# Reshaping a minibinder for a Cellulomonas GAF domain protein

The target is a GAF domain-containing protein from Cellulomonas.

Target sequence: MTTTEQGTTTDVPDGTGQHALDVLDRYGLLHSFDGPEYEDLIELATDVTGAELATITLVLPAEGVVRARVGSQVATIDAAQSFTAVTVRDRLHPTVVGDMTADPRFADNPYVTGHHRVRAYIGVTVSSVEDEPIATVEVFDTRVREWTERQVRHMTILGRMVEAHFELRRLLHEAFQGD

Starting minibinder, 76 residues: SSRELVEAARELLEEAVRDPELAERLVEVIREHPDGLAELIEDPELAAMFLAGAFVRSLPGGRELFLRVARRRRGR

All structures and effects below come from computational prediction and may not reflect real binding.

## Helices 3 to 5

The first mutant changed the binder's Arg63 to Leu. This helix 5 arginine lay against the target's Leu171 and paired with Glu174, despite the like-charged Arg170 nearby. The mutant's predicted binding fell far below that of the starting design, which remained the template. No reliable complex emerged, perhaps because this partly charged patch suits a long, polar side chain.

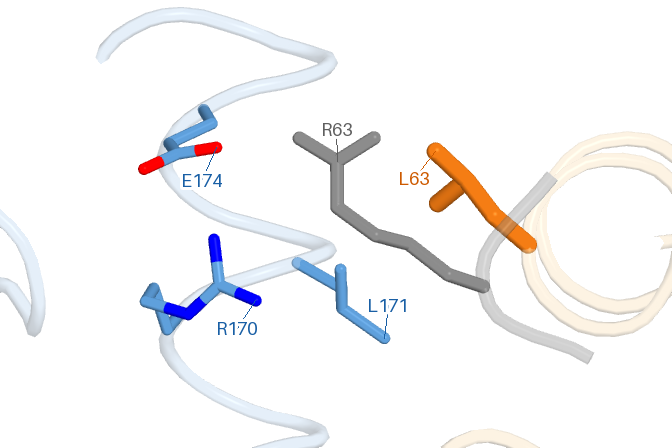
Arg63 to Leu near the target's Arg170, Leu171 and Glu174, with the old side chain gray, the new one orange and target residues blue. Dashes in these pictures mark polar contacts in a single prediction; the description keeps to bonds found in a majority of the models.

Next came Gly36 to Tyr in helix 3 and Ala70 to Asp in helix 5. The glycine grazed the target's Ile157, and the alanine brushed Leu172, Ala175 and Phe176. With both substitutions, the binder appeared to bind much less tightly in the model. Its placement was uncertain; either a bulky ring or a charge beside nonpolar residues could be responsible.

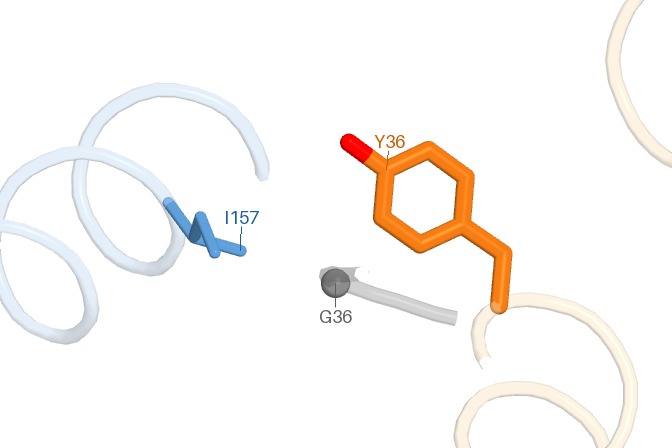
Gly36 to Tyr, overlaid on the template's pose beside the target's Ile157.

Gly36 to Ala was then paired with Ala54 to Arg in helix 4. The old residues only skimmed the target's Ile157 and Ala164, respectively. Predicted recognition of the target improved, and this mutant became the template. Ala36 still grazed Ile157, while Arg54 formed a salt bridge with Glu163 and a hydrogen bond to the Arg160 backbone. Elsewhere, the binder's Asp35 paired with the target's Arg153, and its Leu40 met His154. Arginine's reach may have helped, as may alanine's preference for helices.

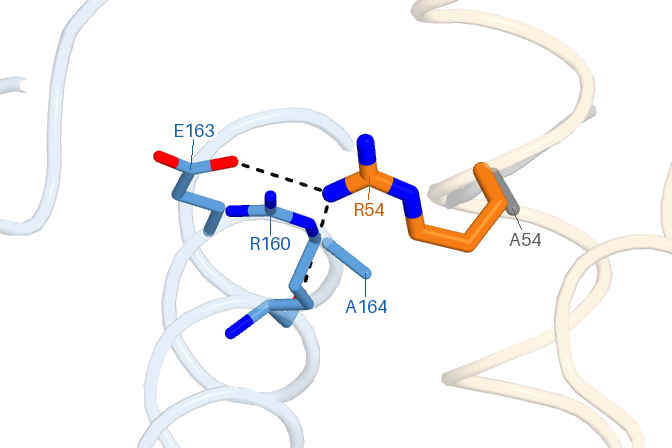
Ala54 to Arg among the target's Arg160, Glu163 and Ala164.

## Around the target's leucines

Phe66, in the binder's helix 5, rested on the target's Leu168, Leu171 and Leu172. Following Phe66 to Asp, the binder was expected to bind far less tightly. It had no dependable pose, probably because burying a carboxylate among leucines costs hydration and returns little.

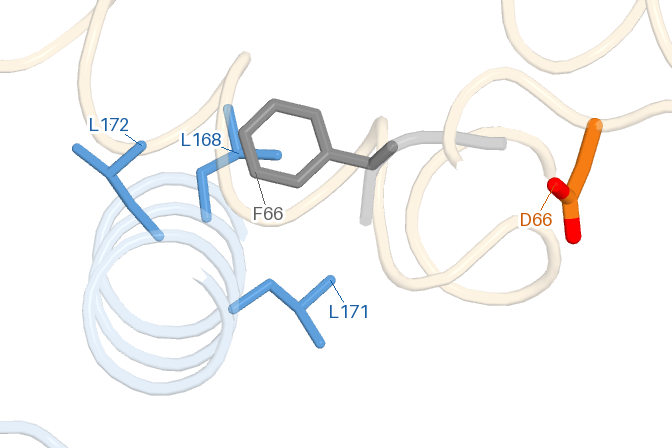
Phe66 to Asp, overlaid on the template's pose by the target's Leu168, Leu171 and Leu172.

Another mutant combined Leu5 to Gln in helix 1 with Arg54 to Trp. The leucine touched the target's Leu168, Arg169 and Leu172, while the arginine held Glu163 and the Arg160 backbone. Set against the template, its predicted binding was far inferior. Gln5 hydrogen-bonded to His165 but left Leu168, and the binder's Glu4 lost Leu172. Trp54 kept the backbone bond and lay against Arg160, Met161 and Ala164, without a salt bridge. The gains apparently could not offset the losses.

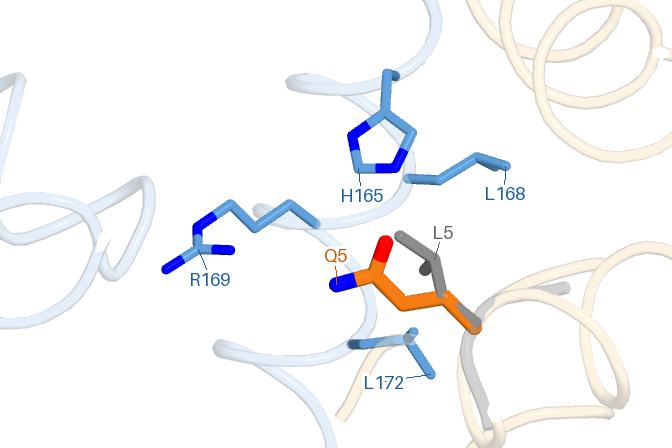
Leu5 to Gln beside the target's His165, Leu168, Arg169 and Leu172.

Arg63 to His came with Arg74 to Lys. Arg63 contacted the target's Leu171 and Glu174; Arg74, near the binder's C-terminus, leaned on Phe176 and hydrogen-bonded to the Ala175 backbone. Together, the substitutions greatly weakened the modelled complex, leaving its arrangement unclear. Both replacements lack arginine's reach and broad hydrogen-bonding tip, so either could have mattered.

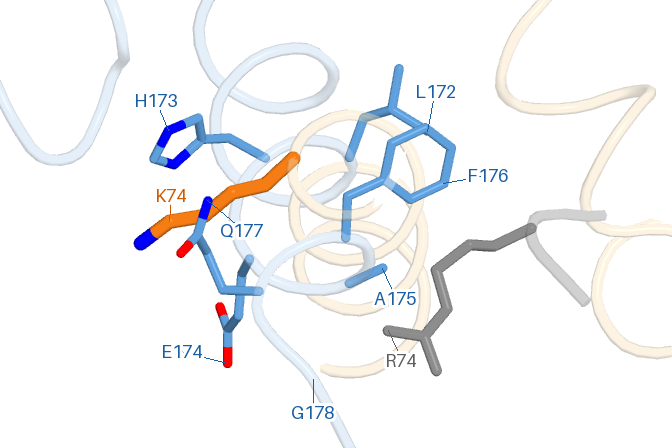
Arg74 to Lys, overlaid on the template's pose near the target's Ala175 and Phe176.

## Helix 3 and its neighbors

The next pair was Glu39 to Asp in helix 3 and Leu46 to Ile in helix 4. Glu39 formed salt bridges with the target's Arg150 and Arg153 and a hydrogen bond to His154, while Leu46 brushed Glu37 and His165. The mutant was predicted to underperform the template badly, and no convincing pose was found. Both substitutions preserve chemical character, which points toward length or shape.

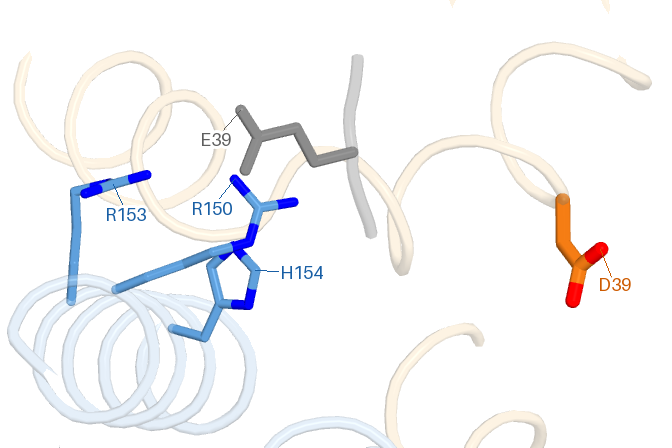
Glu39 to Asp, overlaid on the template's pose facing the target's Arg150, Arg153 and His154.

Ala9 to Glu, in helix 1, was combined with Ala36 to Leu. The alanines lightly touched the target's Leu168 and Ile157, respectively. With these substitutions, modelled binding looked much looser, and the binder's position was unresolved. Light contact need not mean spare room: Leu36 may have crowded the interface, or Glu9 may have put charge too near a leucine.

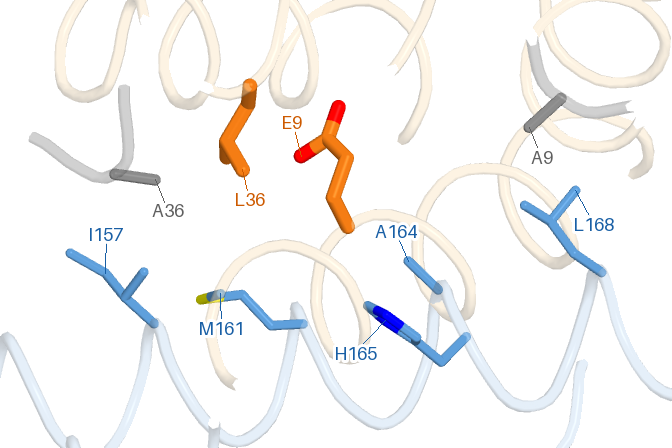
Ala36 to Leu and Ala9 to Glu, overlaid on the template's pose near the target's Ile157 and Leu168.

Glu39 to Val accompanied Arg57 to Pro. Glu39 engaged the target's Arg150, Arg153 and His154. Arg57, in helix 4, hydrogen-bonded to the Ser127 and Ser128 backbone, touched Val129 and paired with Glu163. Predicted recognition was far poorer than the template's, with no trustworthy pose. Neither replacement can make those polar contacts, and proline may also have distorted the helix.

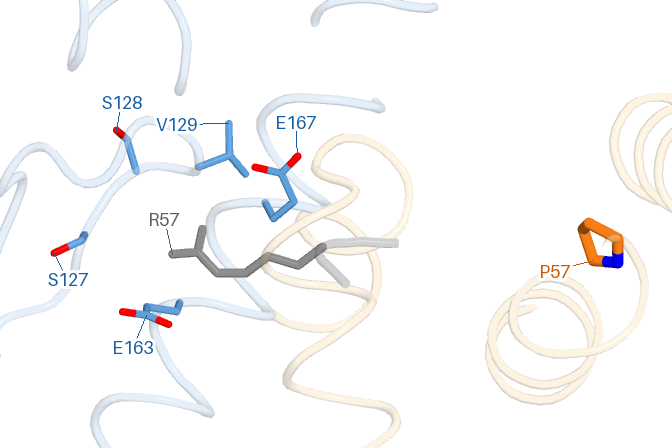
Arg57 to Pro, overlaid on the template's pose by the target's Ser127, Ser128, Val129 and Glu163.

Arg54 to Phe, made alone, replaced the residue linking the target's Glu163 and Arg160 backbone. Following this substitution, much weaker binding was expected. The ring merely grazed Ala164. Taken with the tryptophan mutant, this suggests the site rewards a charge partner for Glu163 more than aromatic bulk.

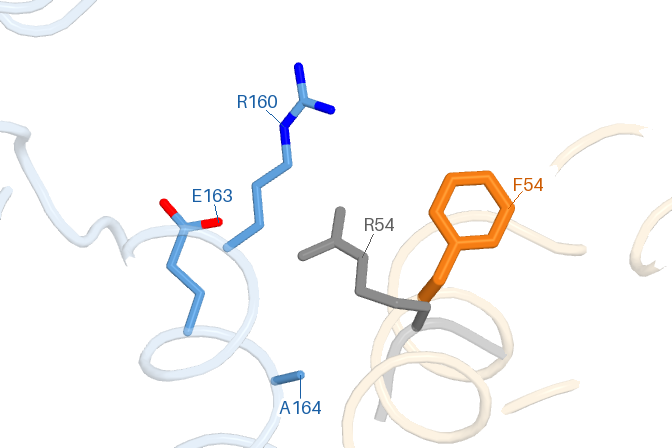
Arg54 to Phe near the target's Arg160, Glu163 and Ala164.

Ala38 to Ser altered a helix 3 position with no consistent target contact. Compared with the template, its computed binding was superior, and it became the new template, retaining Ala36 and Arg54. Serine made no lasting contact either, so the contacts do not explain the gain.

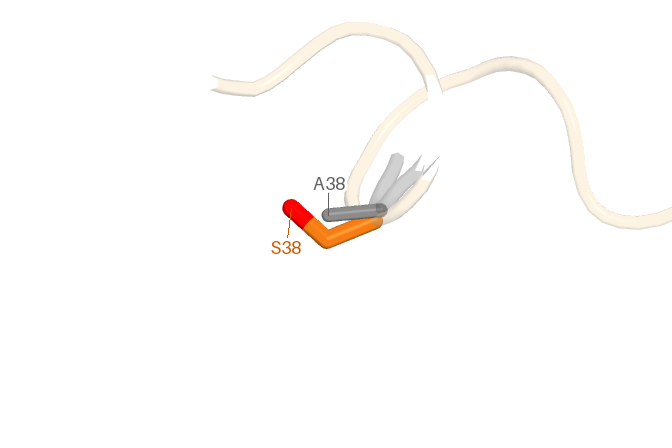
Ala38 to Ser, with no target residue close enough to show.

Glu39 to Asp then returned alone, at the position facing the target's Arg150, Arg153 and His154. Owing to this substitution, the predicted complex weakened sharply and had no clear geometry. Aspartate keeps the charge but is one methylene shorter, so reach probably matters here.

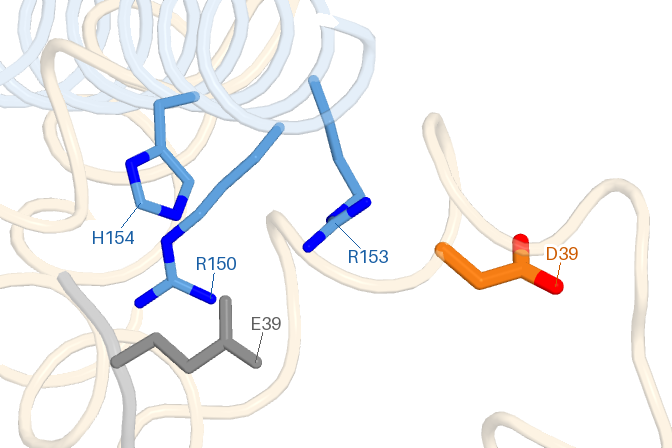
Glu39 to Asp alone, overlaid on the template's pose beside the target's Arg150, Arg153 and His154.

## Across the binding face

Arg63 to Gly removed a side chain that, in this template, rested on the target's Leu171 near Arg170. Predicted binding trailed the template's by a wide margin, without a credible pose. The Glu174 salt bridge was already absent, so it cannot explain all the position 63 results. Arginine's long, polar-tipped shape may matter more, and glycine could also loosen the helix.

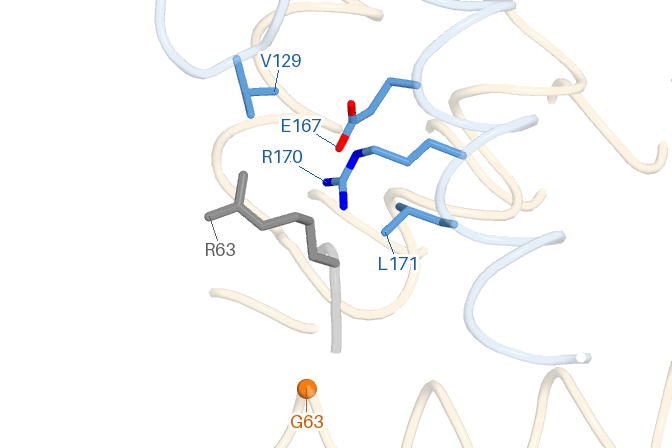
Arg63 to Gly, overlaid on the template's pose near the target's Arg170 and Leu171.

Glu4 to His, in helix 1, was joined by Glu39 to Asn. Glu4 lay against the target's Leu172 and Phe176, and Glu39 held Arg150, Arg153 and His154. With this pair, the modelled grip appeared far weaker, and docking was ambiguous. Asparagine lacks both glutamate's charge and its length, which may suffice as an explanation; histidine's share is unknown.

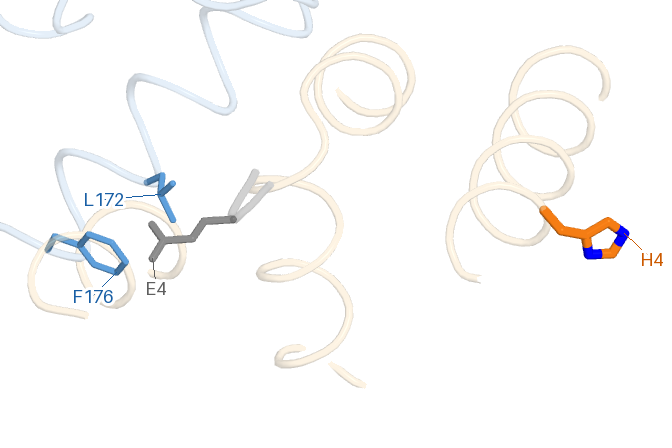
Glu4 to His, overlaid on the template's pose against the target's Leu172 and Phe176.

Glu39 to Ile came with Arg71 to Lys in helix 5. Glu39 bridged to the target's Arg150 and Arg153, while Arg71 touched Ala175. Computed recognition was much poorer than the template's. Ile39 settled against Leu44, His154, Ile157 and Met161, and Lys71 only skimmed Ala175. Other contacts shifted: the binder's Leu40, for instance, traded the target's Leu44 for Met161. The new packing seemingly could not replace the salt bridges, though lysine may have contributed.

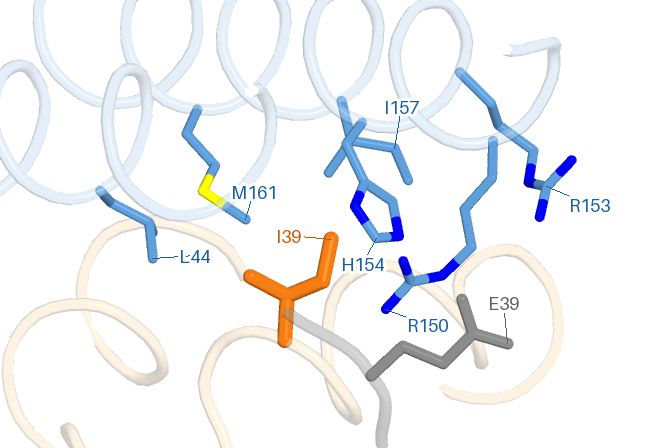
Glu39 to Ile among the target's Leu44, Arg150, Arg153, His154, Ile157 and Met161.

Leu46 to Ile was also tested alone, with the leucine now resting on the target's Met161. After this substitution, the binder was expected to bind far more weakly, and its orientation was uncertain. Isoleucine branches closer to the backbone, which may spoil the local fit or strain helix 4.

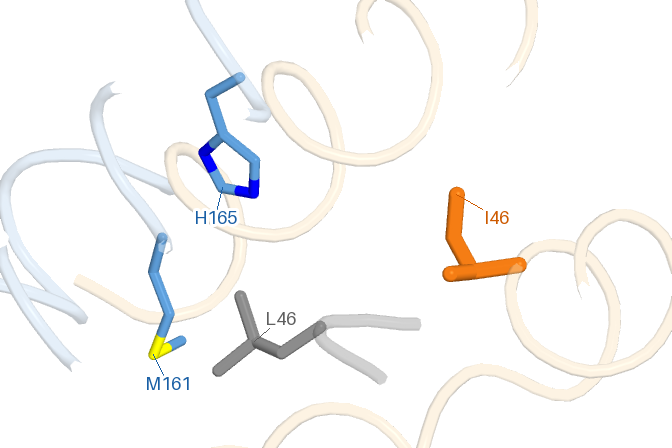
Leu46 to Ile, overlaid on the template's pose near the target's Met161 and His165.

Ala52 to Leu enlarged a helix 4 residue nestled against the target's Leu168. Beside the template, its predicted binding was greatly inferior, with no well-defined complex. The space probably accommodates a methyl group but little more.

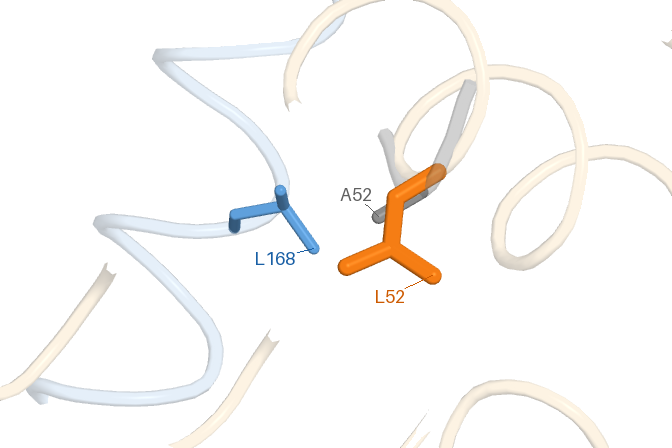
Ala52 to Leu, overlaid on the template's pose beside the target's Leu168.

## The whole interface

The best design carried Gly36 to Ala, Ala38 to Ser and Ala54 to Arg. Its interface was modelled with confidence, and its predicted binding far exceeded the starting design's.

Final sequence: SSRELVEAARELLEEAVRDPELAERLVEVIREHPDALSELIEDPELAAMFLAGRFVRSLPGGRELFLRVARRRRGR

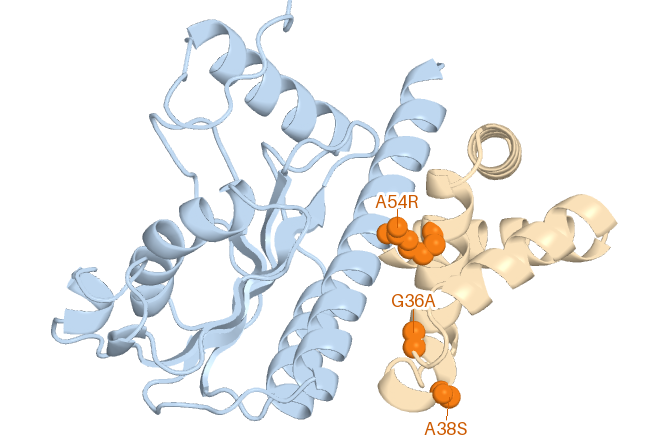
The final complex, with the target pale blue, the binder pale orange and the changed side chains as orange spheres.

The predictions favor a nonpolar core on the target's Met161, Leu168, Leu171 and Leu172, supplied by binder residues including Leu5, Leu46, Phe66 and the small Ala52. Around it, they favor long, charged binder side chains: Glu39 for the target's Arg150, Arg153 and His154, Arg54 for Glu163, and Arg63 over Leu171. Keeping Arg57, Arg74 and a small residue at 36 also looks prudent, though those positions were only changed in pairs. Ser38 was preferred for reasons that remain unclear.

The predictions argue against charge in the leucine patch, added bulk at binder position 52, aromatic rings at 54, and shortening or neutralizing Glu39. Even conservative swaps, such as isoleucine for Leu46, deserve caution against this target.